# A helical minibinder for Haladaptatus cytidine deaminase

The starting design is a 63-residue, two-helix minibinder that lies with both helices against its target, a cytidine deaminase from Haladaptatus.

Target sequence: MDELVEQAREVQEQAHVPYSDYPVGAALRTVDGTVFVGCNIENANYSNSLHAEEVAIAEAIKQGHREFERLAVSSARRDGVTPCGMCRQTLAEFCDEALEVVCDEGDGEATTYTLGELLPNTITEEMLE

Starting design: SYSREEKLYIYISWARGDIRDLEREIREAERDGDEREVRADKYELAMTQHWLYDLRAQLRALQ

This is the structural model for those sequences.
Amino acid sequence: MDELVEQAREVQEQAHVPYSDYPVGAALRTVDGTVFVGCNIENANYSNSLHAEEVAIAEAIKQGHREFERLAVSSARRDGVTPCGMCRQTLAEFCDEALEVVCDEGDGEATTYTLGELLPNTITEEMLE
Amino acid sequence: SYSREEKLYIYISWARGDIRDLEREIREAERDGDEREVRADKYELAMTQHWLYDLRAQLRALQ
């Protein structure tokens, strides 16, 4: 099993999810090999809630890291979780399209995307409406 | 390479897609009696609706 997936599985146990009961863990590795973890932290005001990916990125940025190579995401509630649109927006702000995004499939397997694969390549007329 | 306005259209498209998916998942979970899934999906739906509202407000500010 991918070591980052193990770390994402472990950290989700610390999640604060009284409203959704849907823990998510994330493990982010910088290009120099340093790993930062995050779990979701919910708030009664939904717009103040923090996603696991946001927590991991926030700590990495706070520690001075700016270049990232690999992100793992995991939830005990669902196999194959991928970053939601809010987190894709955050990842696009800080990470290159080459970032590997590893999604835990729940049986020792994982699916790997690049961030570029999770982002649109062109603007369509539907998007402009 | 995308402008701020172009990025907002992209993000709005993602939010709308996420909302459609969540609404479908809620209907399925309600049909299946899966209360735990309904609760989780409704929380995520509320967050996504707030995000969409914020994105639209940002787009209006550029006009």

Helix 1 covers the target's C-terminal stretch, Leu119 to Leu128, and reaches Gly85, Arg88 and Gln89. Helix 2 runs past target Arg77 and Arg78, the Pro18 to Tyr22 loop, and Tyr46. All structures and binding changes here come from computation, with no measurement to confirm them. Each mutant is compared with the working design, the best so far.

## I10V, Y11N, R36K, E37Y

This mutant is predicted to bind more weakly. It has no reliable pose, so only the old contacts offer clues. The mutations shrink Ile10, beside target Pro120 and Ile123, remove the Tyr11 ring from target Gln89, and alter the residues that form salt bridges with target Asp21 and Arg78.

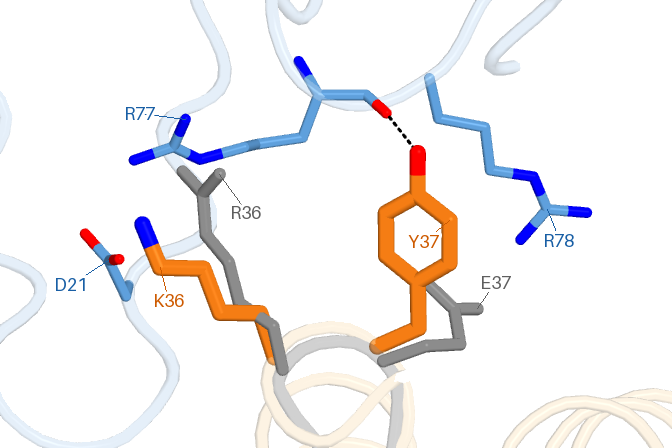
R36K and E37Y near target Asp21, Arg77 and Arg78, with old side chains gray, new ones orange and target residues blue. Throughout, dashed lines are the polar contacts of just the one model drawn; the description keeps to bonds found in a majority of the models.

## E25D, R39F, T48K, L55F

Predicted affinity falls sharply, and the model cannot place the binder with confidence. Arg39 normally hydrogen-bonds to the backbone of target Pro18 and Tyr19, which a phenylalanine side chain cannot do. Shortening Glu25 may also strain its salt bridge with target Arg78. Thr48 and Leu55 only graze the target.

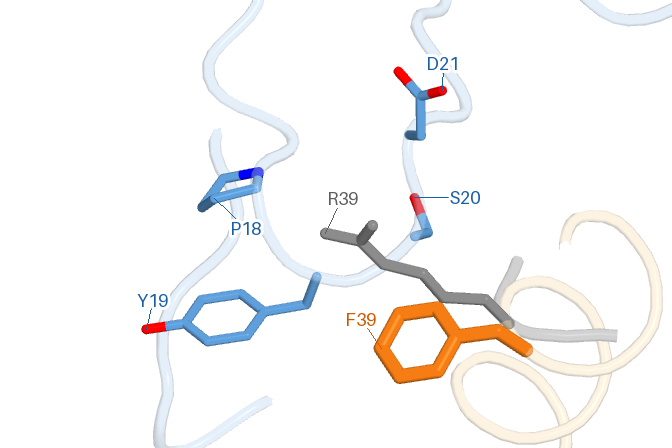
R39F beside the target loop from Pro18 to Asp21.

## W14V, R39I, A46H, W51L

The mutant ranks lower, without a dependable pose. It gives up Trp14, which spans target Arg88, Gln89, Leu119 and Pro120, and Trp51, which covers target Gly85, Met86 and Gln89. Lost aromatic surface is a plausible cause, but so are the loss of Arg39 and crowding of target Tyr46 by the new histidine.

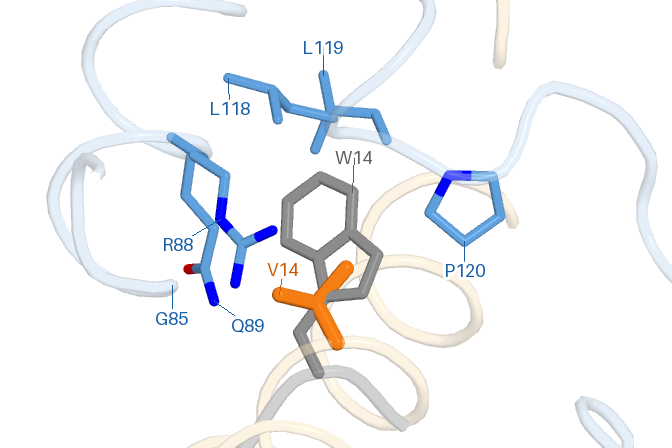
W14V near target Arg88, Gln89, Leu119 and Pro120.

## Y11K, W14R

These mutations are predicted to be deleterious, and the binding mode becomes uncertain. Flexible cations probably substitute poorly for the rings around target Gln89 and Pro120, especially with target Arg88 nearby.

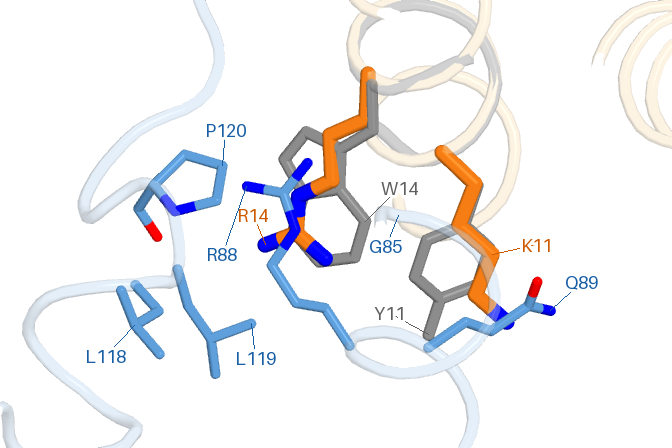
W14R and Y11K, laid onto the earlier design's pose, near target Arg88, Gln89 and Pro120.

## E37R, M47E

The modelled interaction gets stronger, and this mutant becomes the working design. Met47 rests against target Tyr46, Ser49 and His51. Glu47 keeps the Tyr46 contact, reaches target Met86, and hydrogen-bonds to Ser49 and His51. Arg37 trades a salt bridge with target Arg78 for a like-charge approach, so Glu47 looks the likelier source of the gain, though neither is tested alone.

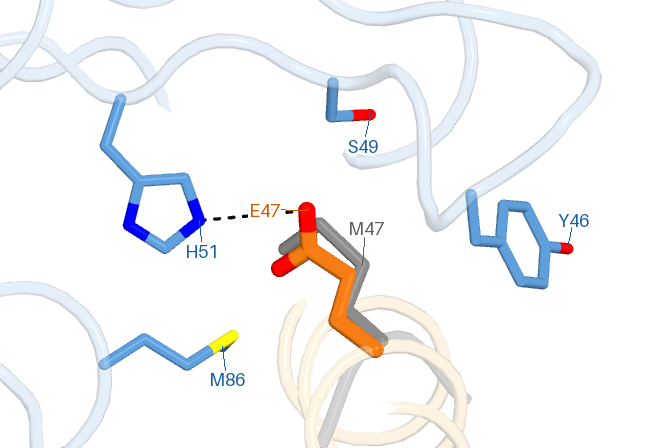
M47E among target Tyr46, Ser49, His51 and Met86.

## E25Q, R39F

Predicted affinity falls. Phe39 still lies against target Tyr19 and Ser20 but loses the arginine's backbone hydrogen bonds, suggesting that bulk alone is not enough here. Gln25 reduces the salt bridge with target Arg78 to a hydrogen bond, and Glu47 loses touch with target Met86.

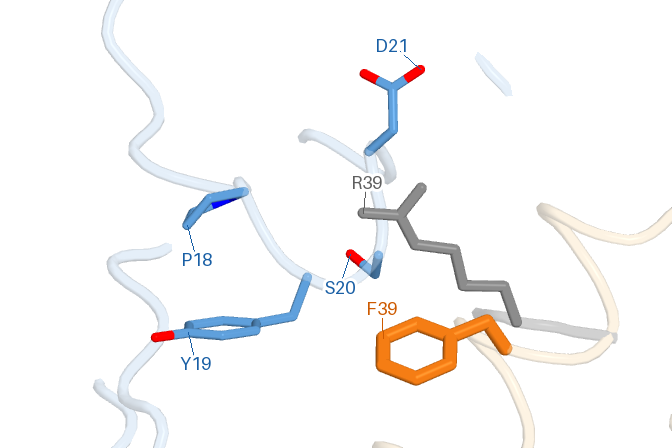
R39F against target Pro18, Tyr19 and Ser20.

## R36E, D41L

This pair ranks lower. Glu36 pairs with target Arg77, relieving a like-charge contact but abandoning the salt bridge to target Asp21. Leu41 makes no lasting contact where Asp41 pairs with target Arg78. The new ion pair apparently does not offset these losses.

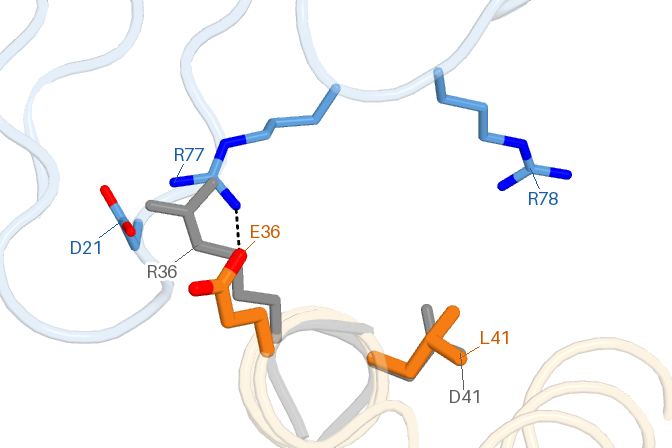
R36E and D41L near target Asp21, Arg77 and Arg78.

## D18E, Y43F

The mutant is predicted to bind more tightly, and both mutations are kept. Phe43 stays among target Tyr19, Ser20, Glu42 and Tyr46, without the tyrosine's hydrogen bonds to target Asn43 and Ser49. Glu18 still bonds to the target's Gly85 backbone but drops the salt bridge with Arg88, and Glu47 loses its bond to Ser49. The contacts do not explain the gain, but the hydroxyl appears dispensable.

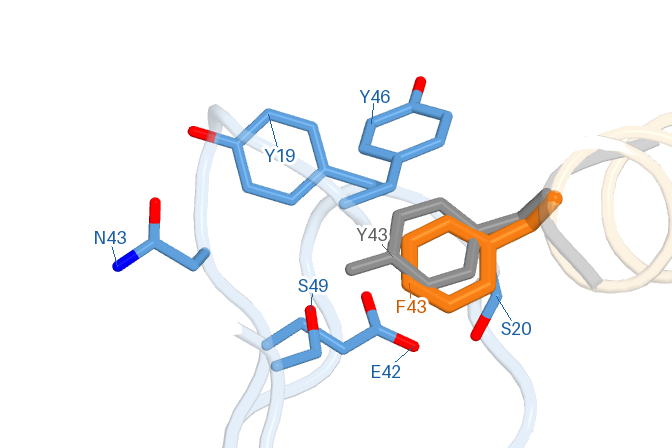
Y43F among target Tyr19, Ser20, Glu42, Asn43, Tyr46 and Ser49.

## E25D, F43H

The modelled interaction gets weaker. His43, smaller and more polar than phenylalanine, no longer meets target Tyr19. Arg39 gains a salt bridge with target Asp21 but loses its bond to the Pro18 backbone. Glu25 by now only brushes target Arg78, so the ring swap is the likelier cause.

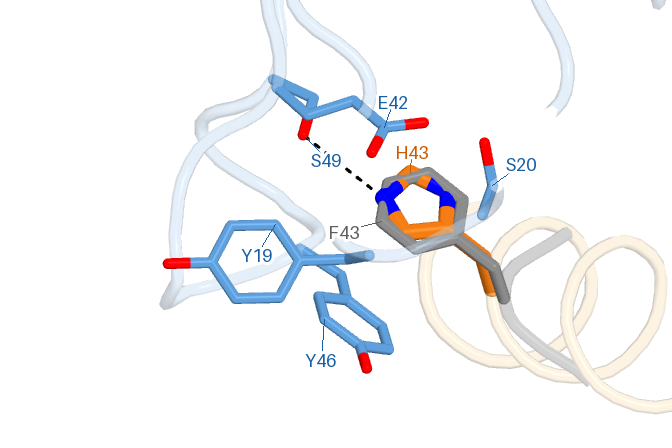
F43H near target Tyr19, Ser20, Glu42 and Tyr46.

## S13Y, H50V

These mutations are predicted to be beneficial and join the working design. Ser13 touches only target Met127, whereas the longer Tyr13 also lies against target Glu126 and hydrogen-bonds to it. Val50 meets target Ser47, as His50 does. The added coverage at position 13 may account for the gain.

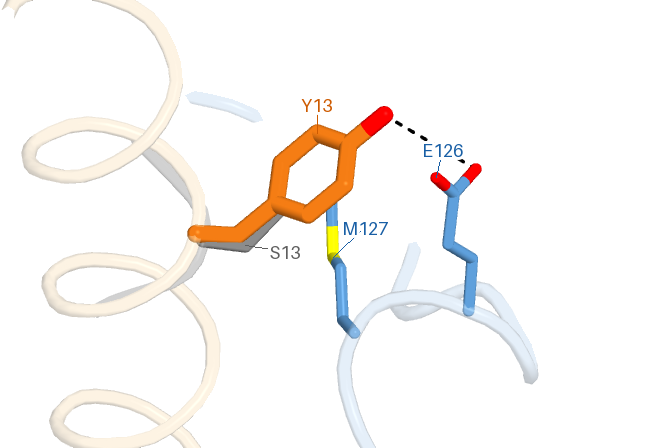
S13Y beside target Glu126 and Met127.

## Y2I, R39V

The mutant ranks far lower. Tyr2 lies along target Asn121 to Ile123 and bonds to their backbone, while Ile2 merely touches Asn121. Val39 contacts target Tyr19 and Ser20 but cannot replace the arginine's bonds. Backbone anchoring is thus lost at two separate sites, which may explain the size of the drop.

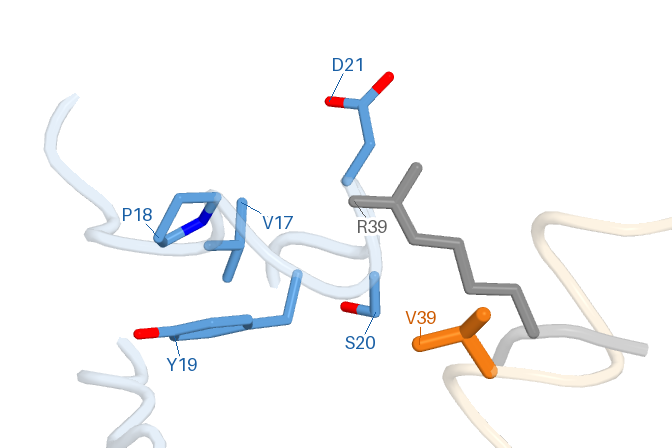
R39V beside target Pro18, Tyr19 and Ser20.

## Y13I, R39Y

Predicted affinity drops steeply, and no convincing pose emerges. Isoleucine cannot make Tyr13's hydrogen bond to target Glu126. Tyrosine at position 39 has a donor, but probably lacks the flexibility and multiple donors with which arginine engages the target loop.

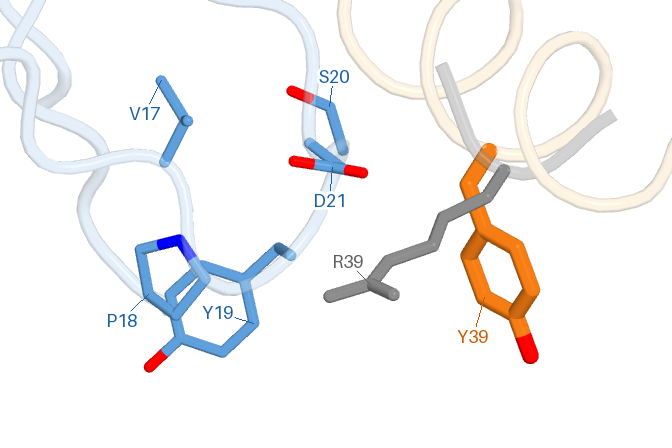
R39Y beside the target loop from Val17 to Asp21.

## E18R, R36A, F43T, E44Q

This mutant is predicted to bind much more weakly and has no settled pose. Thr43 removes the ring between target Tyr19 and Tyr46, Ala36 cannot pair with target Asp21, and Arg18 reverses the charge beside target Gly85. Glu44 has only a marginal contact, with target Cys84. The effects cannot be separated.

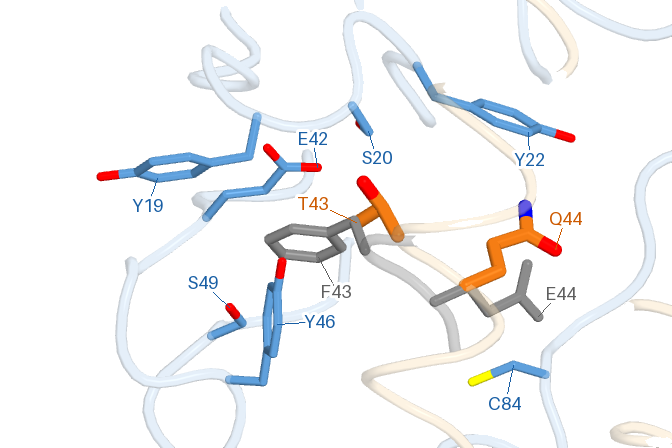
F43T and E44Q near target Tyr19, Glu42, Tyr46 and Cys84.

## Y9R, I10K, E44A, W51Y

Predicted affinity rises, and all four mutations are carried forward. Ile10 makes only nonpolar contacts, with target Pro120 and Ile123. Lys10 hydrogen-bonds to the backbone of Pro120 and Asn121 while lying against Ile123 and Met127, a plausible source of the gain. Arg9 keeps only target Leu128, Tyr51 keeps only target Met86, and Ala44 stays clear. Nearby, Trp14 gains target Met127, while Tyr2 loses its bonds to Asn121 and Thr122.

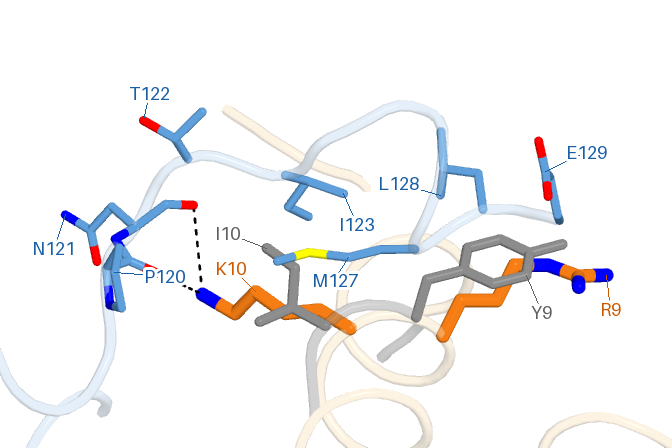
I10K and Y9R along the target stretch from Pro120 to Glu129.

## R9Q, Y51K

The modelled interaction gets much weaker. Gln9 retains target Leu128, and Lys51 retains target Met86 while adding a bond to the Ser47 backbone. However, Lys10 loses its bond to target Pro120, Glu6 leaves Leu128, and Trp14 leaves Met127. Those shifts or the missing ring may be responsible.

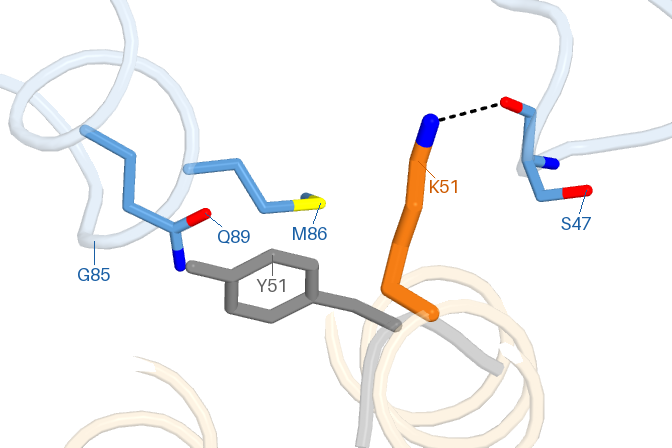
Y51K near target Ser47, Gly85, Met86 and Gln89.

## L8I, E25Y

This pair is predicted to be neutral, and the working design stays as it is. Neither Leu8 nor Ile8 holds a contact with the target, and Tyr25 gives up only a faint one with target Arg78. Both positions appear peripheral.

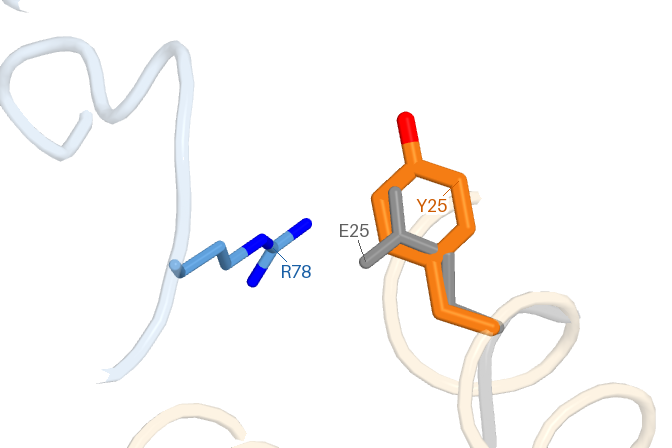
E25Y near target Arg78.

## K10I, Y11L

The mutant ranks much lower and cannot be placed reliably. Restoring Ile10 removes the lysine's bonds to the target backbone, and Leu11 takes the ring away from target Gln89. Earlier designs dock with Ile10, so the loss of Tyr11 probably contributes.

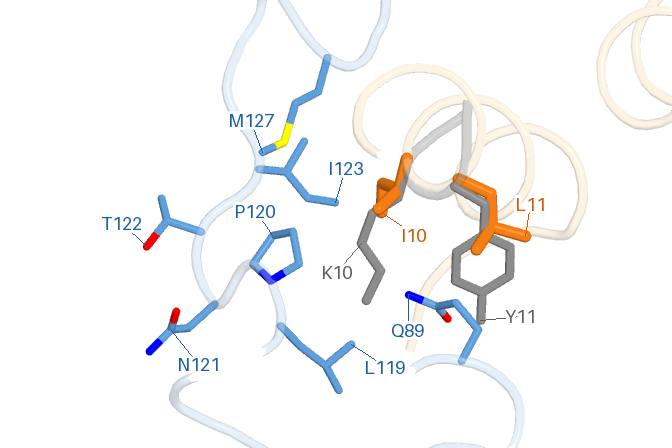
K10I and Y11L near target Gln89, Pro120, Asn121 and Ile123.

## The final design

The best design carries Y9R, I10K, S13Y, D18E, E37R, Y43F, E44A, M47E, H50V and W51Y. It is predicted to bind far more tightly than the starting design, with a confidently modelled interface.

Final sequence: SYSREEKLRKYIYWARGEIRDLEREIREAERDGDERRVRADKFALAETQVYLYDLRAQLRALQ

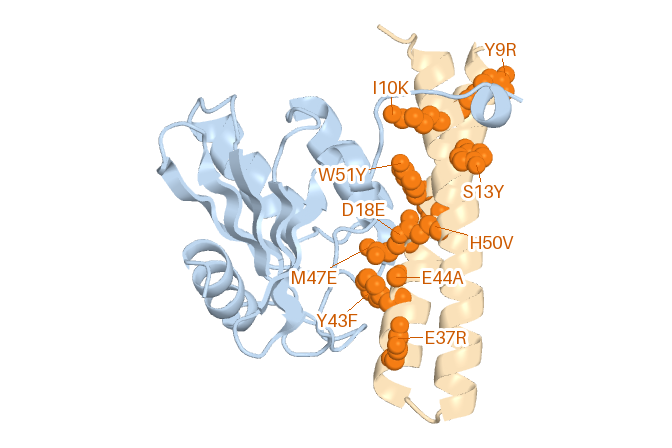
The final complex, with the target pale blue, the binder pale orange and side chains that differ from the start as orange spheres.

## What this target wants

Every mutant combines mutations, so preferences at single positions are inferences. The predictions favor side chains that hydrogen-bond to exposed target backbone: Arg39 at Pro18 and Tyr19, Lys10 at Pro120 and Asn121, Tyr2 at Ile123, and Glu18 at Gly85.

They also favor aromatic rings: Tyr11 at target Gln89, Tyr13 at Glu126 and Met127, Trp14 at Leu119 and Pro120, Phe43 between Tyr19 and Tyr46, and tyrosine or tryptophan at position 51 over Met86. Among charged residues, Glu47 suits target His51, Asp41 pairs with target Arg78, and Arg36 is best retained. Binder positions 8 and 25 appear tolerant.

The predictions argue against hydrophobic or aromatic replacements for Arg39, non-aromatic residues at positions 11, 14 and 51, and smaller, more polar residues at position 43.